Scientist: The target is large ribosomal subunit protein bL21 from Ruthia magnifica subsp. Calyptogena magnifica: MYAVIKTGGQQFRVEQGTTLKIEKLEIESGKKVTFKEVLMVADGDNVRVGTPFVPKVTVEAKIISQGKEKKVHILKFRRRKHSMKQQGHRQLFTEIEIVKIKA

The starting design is a 78-residue minibinder: GNHVFHAKTAEEFPIELVRFLTAALESGEYDEEYIKSYLEDLLEAAEKKVSKRDVRVVRRVALQVWKILEKKIKKQNQ

Backbone model:
Amino acid sequence: MYAVIKTGGQQFRVEQGTTLKIEKLEIESGKKVTFKEVLMVADGDNVRVGTPFVPKVTVEAKIISQGKEKKVHILKFRRRKHSMKQQGHRQLFTEIEIVKIKA
Amino acid sequence: GNHVFHAKTAEEFPIELVRFLTAALESGEYDEEYIKSYLEDLLEAAEKKVSKRDVRVVRRVALQVWKILEKKIKKQNQ
Repeated sequence: MYAVIKTGGQQFRVEQGTTLKIEKLEIESGKKVTFKEVLMVADGDNVRVGTPFVPKVTVEAKIISQGKEKKVHILKFRRRKHSMKQQGHRQLFTEIEIVKIKA
Repeated sequence: GNHVFHAKTAEEFPIELVRFLTAALESGEYDEEYIKSYLEDLLEAAEKKVSKRDVRVVRRVALQVWKILEKKIKKQNQ
């Protein structure tokens, strides 16, 4: 069984035990979060699609950590000198583990 | 049609379908011919890239997306 959830303007396919990085949530590590914006659920051949959210379906997750992505050197041929001076973009993220899909 | 799909796996095609549905619902504009063309082209792409077993779920999602949008098309034309 899997679901597609919407969080931070993005969509993620998730199932029980999935770990993923999402846009930062202001919730402490070790706490749980419930996603109600569920775009679809698939349980084998039984598929439910929302308009846009599937009613009475939630996804429970646990906050694993809060983090920043590491700085990376971005080499762009059109902006060679600028890219060499302006290295690294960091995005804040929250890492979660999917505990349960309540369908 | 000549739609380009980024999905390459059985798991990615359902996501593209729900994105398409969400965009249509947000726009409130429902072009029957365009929607049918998009769904047919997506299913053709899925049949080429994933197994017959895996494409069955993609077809079920596409059918439900069509049923939702078909209702909107009928309401729009009243």

Where does it sit?

Colleague: Against target strands carrying Tyr2, Val4, Lys6, Gln11, Arg13, Leu39, Met40 and Val47 to Val49, and loops carrying Asp45 and Gly50 to Pro52. The binder uses its first and third helices. All structures and binding changes here are computed predictions, not observations.

Scientist: The first step makes two binder substitutions, Arg56Tyr and Gln64Tyr. Arg56 forms a salt bridge with target Asp45, and Gln64 packs against target Val47 and Val49 while hydrogen-bonding to their backbone. What happens?

Colleague: The pair is predicted to be very damaging, leaving no reliable pose. Losing either polar interaction could be responsible.

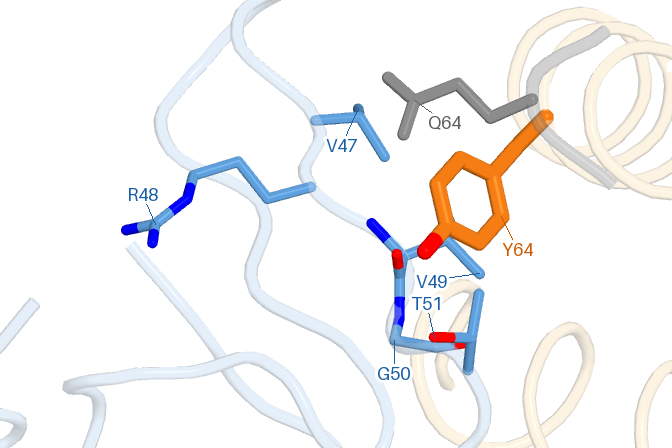
Gln64Tyr overlaid on the earlier pose near target Val47 to Thr51, with the old side chain gray, the new one orange and target residues blue. Throughout, dashed lines are the polar contacts of just the one model drawn; the description keeps to bonds found in a majority of the models.

Scientist: And Gln64Phe alone, at that same backbone contact?

Colleague: Again the prediction is severe damage, with the binder's placement uncertain. Phenylalanine's ring cannot hydrogen-bond as an amide does, which suggests those backbone bonds matter.

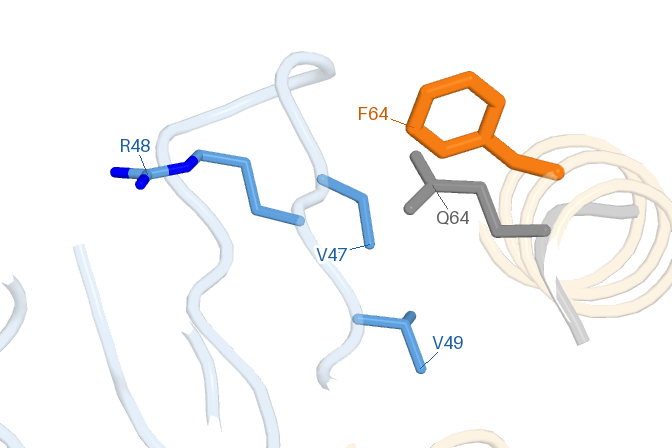
Gln64Phe overlaid on the earlier pose, with target Val47, Arg48 and Val49.

Scientist: In the first helix, Arg19 lies against target Gln11 and hydrogen-bonds to it. What about Arg19Phe?

Colleague: It is predicted to be highly damaging, and no convincing complex emerges. A rigid aromatic ring may suit this polar neighbor poorly.

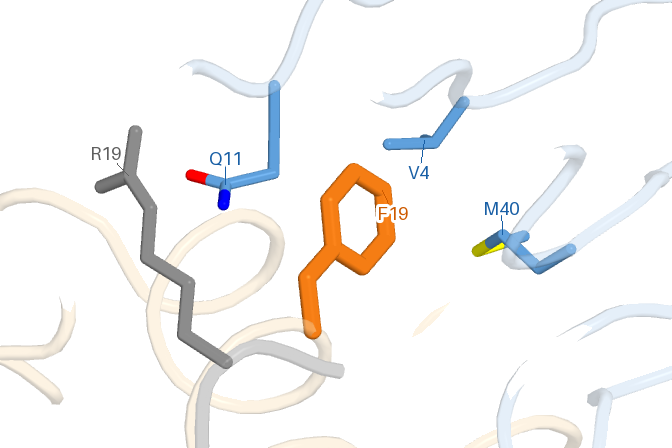
Arg19Phe overlaid on the earlier pose, with target Val4, Gln11 and Met40.

Scientist: Next are Glu26Leu and Arg60Glu. Glu26 grazes target Lys6, while Arg60 rests on target Asp45 and Val47.

Colleague: Together they are predicted to do great damage, and the pose becomes unreliable. Glu60 might repel target Asp45, and Leu26 offers target Lys6 no charge, but the effects cannot be separated.

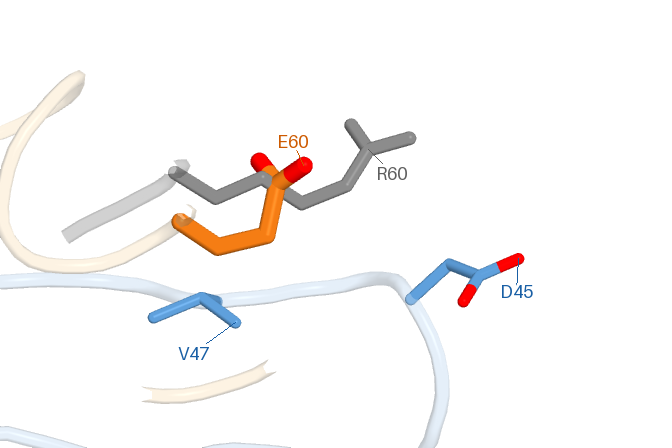
Arg60Glu with target Asp45 and Val47.

Scientist: What if Arg19Glu reverses the charge on the partner of target Gln11?

Colleague: That is predicted to be very damaging too, with no trustworthy placement. This design may dislike an acid there, though the contacts cannot show why.

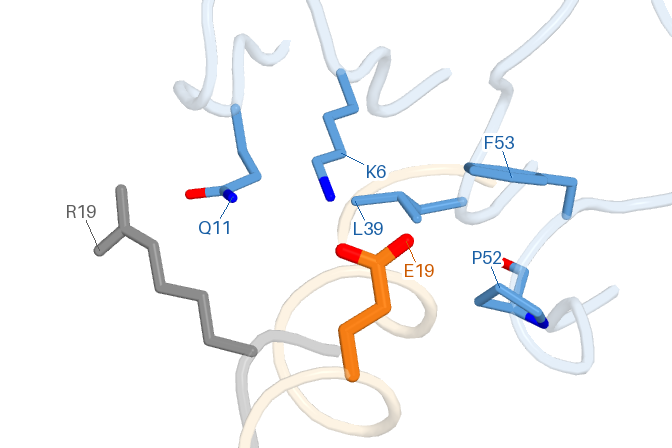
Arg19Glu overlaid on the earlier pose, with target residues including Lys6, Gln11 and Leu39.

Scientist: Ala10, in the first helix, has no consistent contact with the target. How does Ala10Lys fare?

Colleague: It is predicted to be strongly advantageous and becomes the running best. Lys10 makes no consistent contact either, but the interface shifts. Binder Glu11 and Ile15 gain packing on target Tyr2, and Glu11 forms a salt bridge with target Arg13. Binder Pro14 loses its packing on target Met40, Arg19 its hydrogen bond to target Gln11, and Arg60 its packing on target Asp45. The benefit seems indirect, perhaps a reseating of the helix.

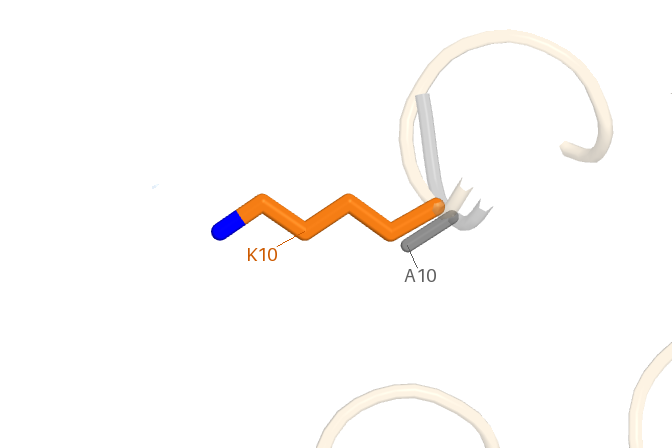
Ala10Lys with the old binder overlaid on the new pose and no target residue close enough to draw.

Scientist: With Lys10 kept, Ile15 packs against target Tyr2 and Arg13, and Glu26 forms a salt bridge with target Lys6. What do Ile15Val and Glu26Asp do?

Colleague: The prediction is heavy damage, without a dependable pose. Each side chain keeps its chemistry but loses a carbon, so reach may matter at one or both positions.

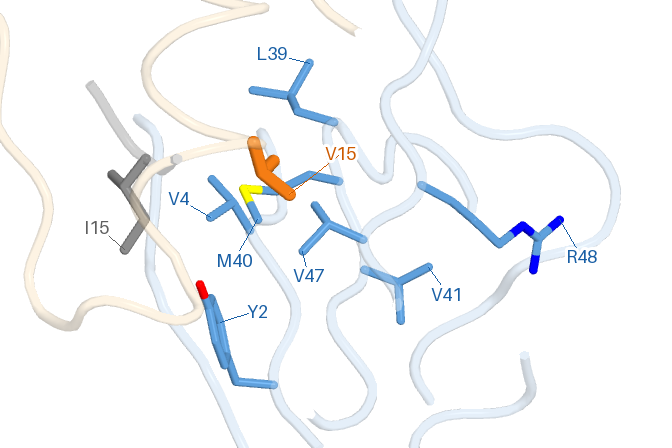
Ile15Val overlaid on the earlier pose, with target residues including Tyr2, Val4 and Met40.

Scientist: And Ile15Arg with Glu26Gln, at those same contacts?

Colleague: These are also predicted to be severely damaging, and the docking is uncertain. Arg15 would bring positive charge near target Arg13, while neutral Gln26 cannot form a salt bridge. Either could explain it.

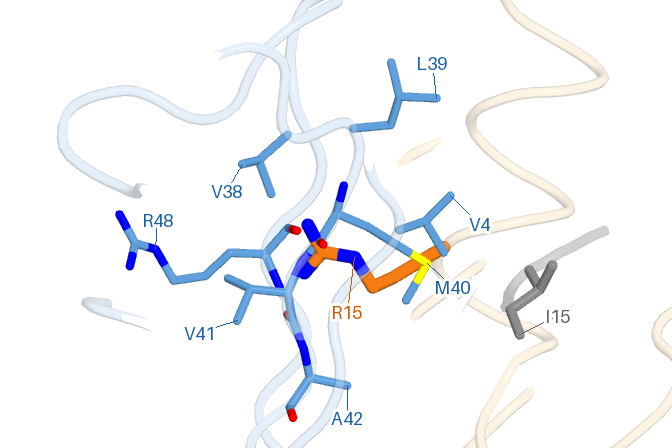
Ile15Arg overlaid on the earlier pose, with target residues including Val4, Leu39 and Met40.

Scientist: Now Asn2Gly, in a binder loop, and Glu44Lys, in its second helix. Neither original residue touches the target consistently.

Colleague: The combination is predicted to be very damaging, with no credible pose. The contacts do not explain this.

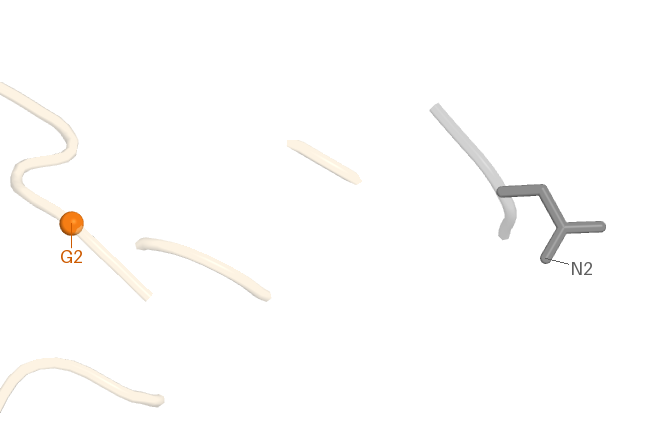
Asn2Gly overlaid on the earlier pose, with no target residue close enough to draw.

Scientist: Then come Pro14Ile and Arg19Val. In the running best, Pro14 only brushes target Tyr2 and Met40, and Arg19 has no stable partner.

Colleague: This step is predicted to be advantageous, and both substitutions enter the running best. Ile14 packs against target Val47, Val19 lightly touches target Gln11, and binder Lys10 gains a salt bridge with target Asp45. Isoleucine plausibly adds hydrophobic contact and restores the backbone NH that proline lacks, though the credit belongs to the pair.

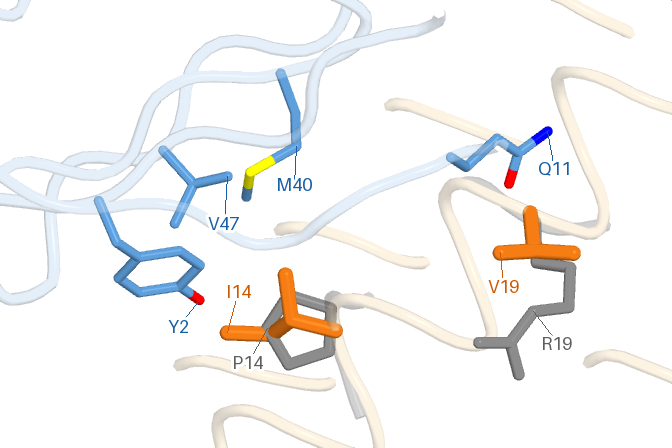
Pro14Ile and Arg19Val with target Tyr2, Gln11, Met40 and Val47.

Scientist: Given that light touch on target Gln11, what does Val19Gln do?

Colleague: It is predicted to be tolerated, with essentially no change, so Val19 stays. Gln19 skims the same target residue, and its amide apparently adds little.

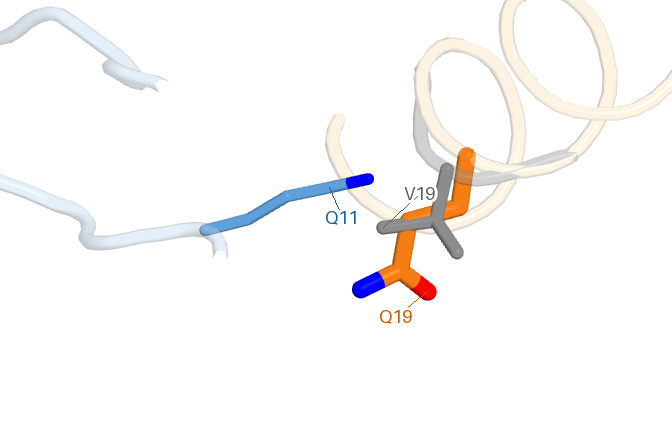
Val19Gln with target Gln11.

Scientist: Leu25 sits against target Thr51 and Pro52. What about Leu25His?

Colleague: The prediction is that it is damaging. His25 keeps the packing on target Pro52 but not Thr51, and binder Ile15 loses its packing on target Val4. A flat, polar ring probably fits this loop less well than leucine.

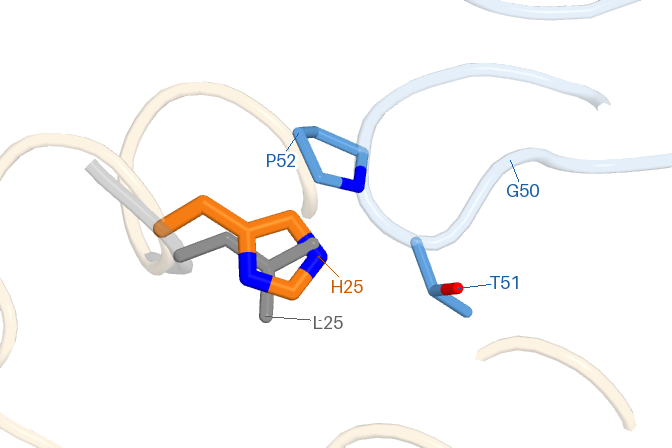
Leu25His with target Gly50, Thr51 and Pro52.

Scientist: And Leu25Tyr, against the same two target residues?

Colleague: That is predicted to be damaging as well. Tyr25 reaches both, although binder Ile15 again loses target Val4. Since the local contacts survive, shape may matter more than simply touching the loop.

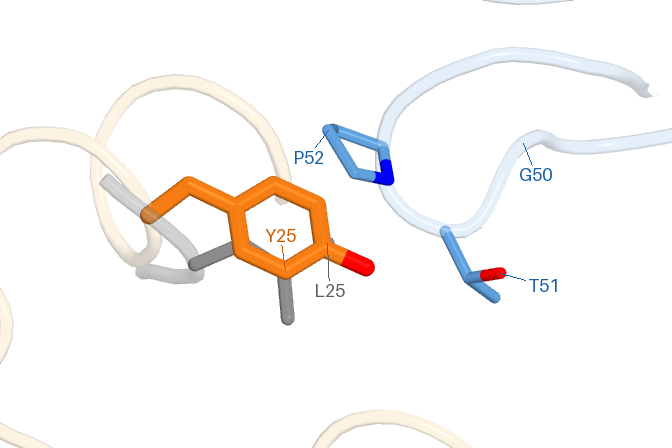
Leu25Tyr with target Gly50, Thr51 and Pro52.

Scientist: The next step pairs Leu21Asn with Leu42Ala. Leu21 just grazes target Val49 and Gly50, and Leu42, in the second helix, makes no lasting target contact.

Colleague: They are predicted to be advantageous, and the running best takes both. Asn21 hydrogen-bonds to the backbone of target Gly50, while Ala42 stays out of the interface. Target Val49 also gains a backbone hydrogen bond from binder Gln64 and packing from binder Ile68. A small amide seems well suited to exposed loop backbone, but Ala42 may contribute too.

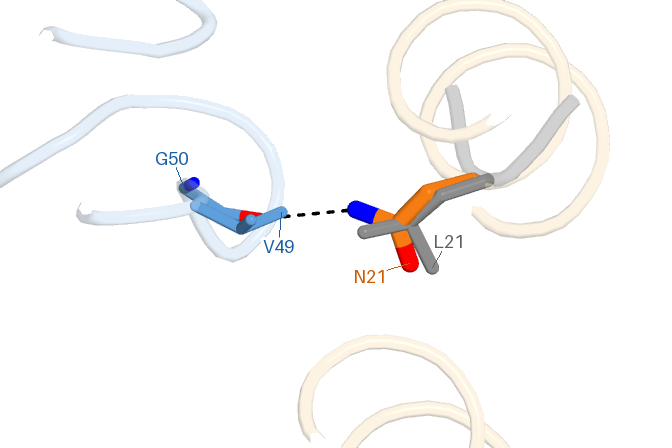
Leu21Asn with target Val49 and Gly50.

Scientist: Val19 still has only a glancing contact with target Gln11. What if Val19Arg restores the original residue?

Colleague: It is predicted to be neutral, and Val19 remains. Arg19 hardly reaches target Gln11, so this position seems to contribute little now. Binder Ile15 loses target Val4 here too, which suggests that loss alone does not explain the results at position 25.

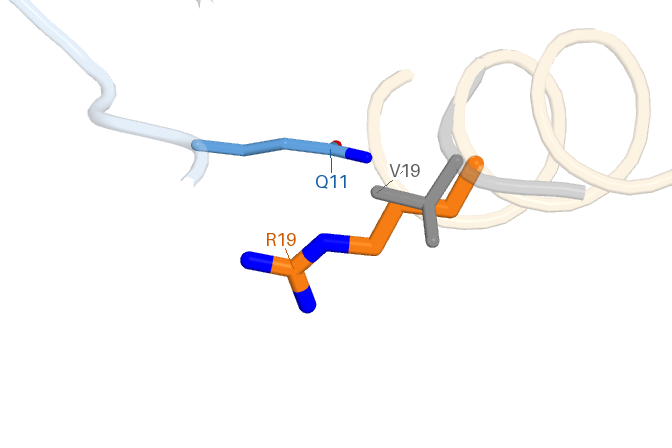
Val19Arg with target Gln11.

Scientist: Consider Glu11Trp with Val57Arg. Glu11 packs against target Tyr2 and Arg13 and forms a salt bridge with the latter, while Val57 rests on target Asp45.

Colleague: A large, damaging effect is predicted. Trp11 keeps the packing but not the salt bridge. Arg57 pairs with target Asp45 and hydrogen-bonds to the backbone of target Gly44. Meanwhile binder Lys10 loses its bridge to target Asp45, Ile14 its packing on target Val47, and Ile15 its packing on target Tyr2. The new bonds apparently cannot make up for a disturbed first helix, whichever substitution disturbs it.

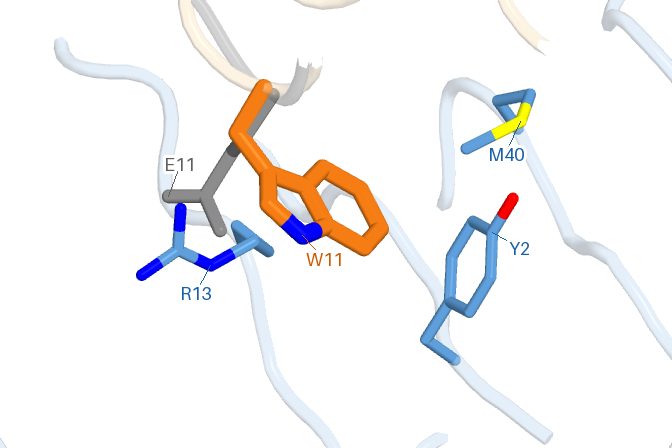
Glu11Trp with target Tyr2, Arg13 and Met40, the old binder overlaid on the new pose.

Scientist: What about Ile14Pro and Leu25Arg? Ile14 lies against target Val47, and Leu25 against target Thr51 and Pro52.

Colleague: This pair is predicted to be highly damaging, and no clear pose remains. Proline may undo the packing at position 14, and a charged arginine may suit the target loop poorly.

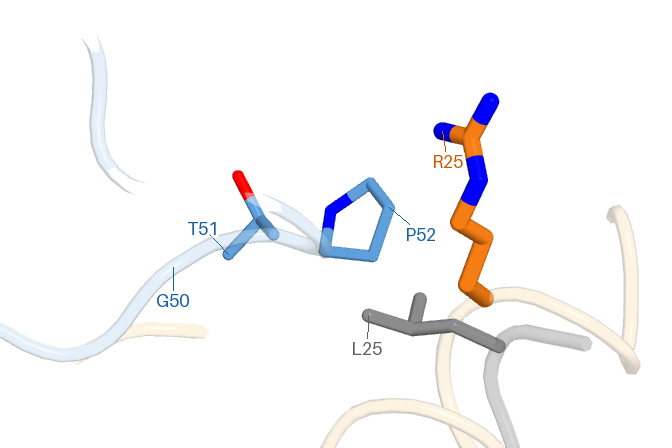
Leu25Arg with target Gly50, Thr51 and Pro52.

Scientist: And Leu25Asn with Glu26Lys? Leu25 covers that loop, and Glu26 has its salt bridge with target Lys6.

Colleague: The predicted damage is large. Neither new residue holds a target contact, and binder Ile15 loses target Val4. Asparagine is probably too small and polar for the loop, and Lys26 may repel target Lys6, though their shares are unknown.

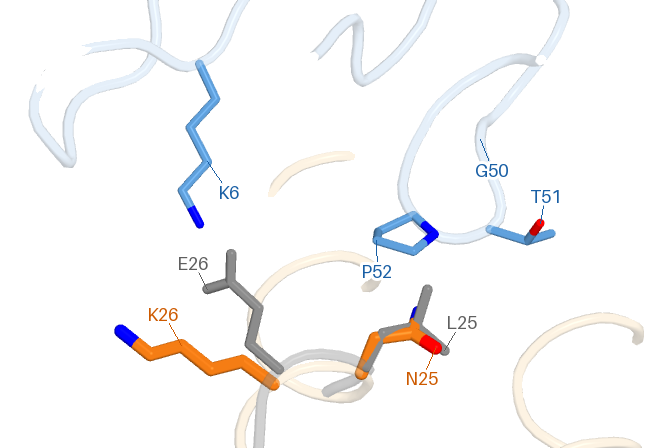
Leu25Asn and Glu26Lys with target Lys6, Gly50, Thr51 and Pro52.

Scientist: Which design is best overall?

Colleague: The one carrying Ala10Lys, Pro14Ile, Arg19Val, Leu21Asn and Leu42Ala. Its modelled interface is confident, and it is predicted to bind far better than the start. Its sequence is: GNHVFHAKTKEEFIIELVVFNTAALESGEYDEEYIKSYLEDALEAAEKKVSKRDVRVVRRVALQVWKILEKKIKKQNQ

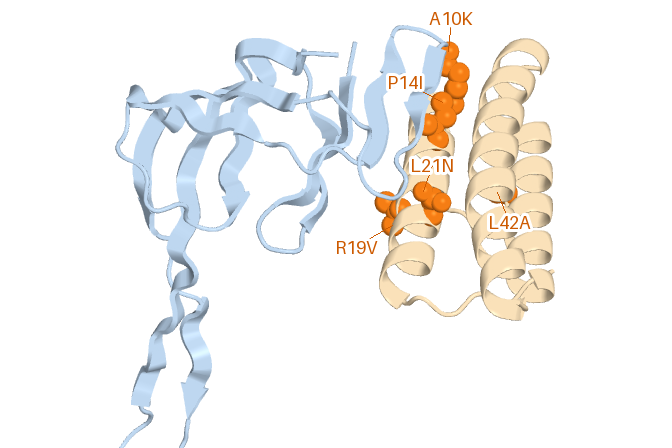
The final complex, with the target pale blue, the binder pale orange and side chains that differ from the start as orange spheres.

Scientist: So what does this target want from a binder?

Colleague: The predictions favor aliphatic side chains across its strands and loop. Binder Ile14 and Val61 meet target Val47, Ile15 meets target Tyr2, Val4 and Arg13, and Ile68 meets target Val49 and Thr51. Binder Val18 and Thr22 cover target Leu39, with Val18 also reaching target Met40 and Val49. Against target Thr51 and Pro52, leucine at position 25 does better than histidine or tyrosine.

They also favor amides facing exposed target backbone, binder Gln64 at Val47 and Val49 and binder Asn21 at Gly50. Complementary charges complete the interface: binder Lys10 with target Asp45, Glu11 with target Arg13, and Glu26 with target Lys6. Binder Arg60 hydrogen-bonds to the backbone of target Asp45. Several of these positions change only in pairs, so their individual importance is less certain.

The predictions argue against aromatic rings at binder positions 25 and 64, and more tentatively against shortening Ile15 or altering Glu11, Glu26 or Arg60. Position 19 accepts valine, glutamine or arginine in the later designs, but phenylalanine and glutamate fare badly in the starting one. Even substitutions away from the interface can shift the prediction greatly, in either direction.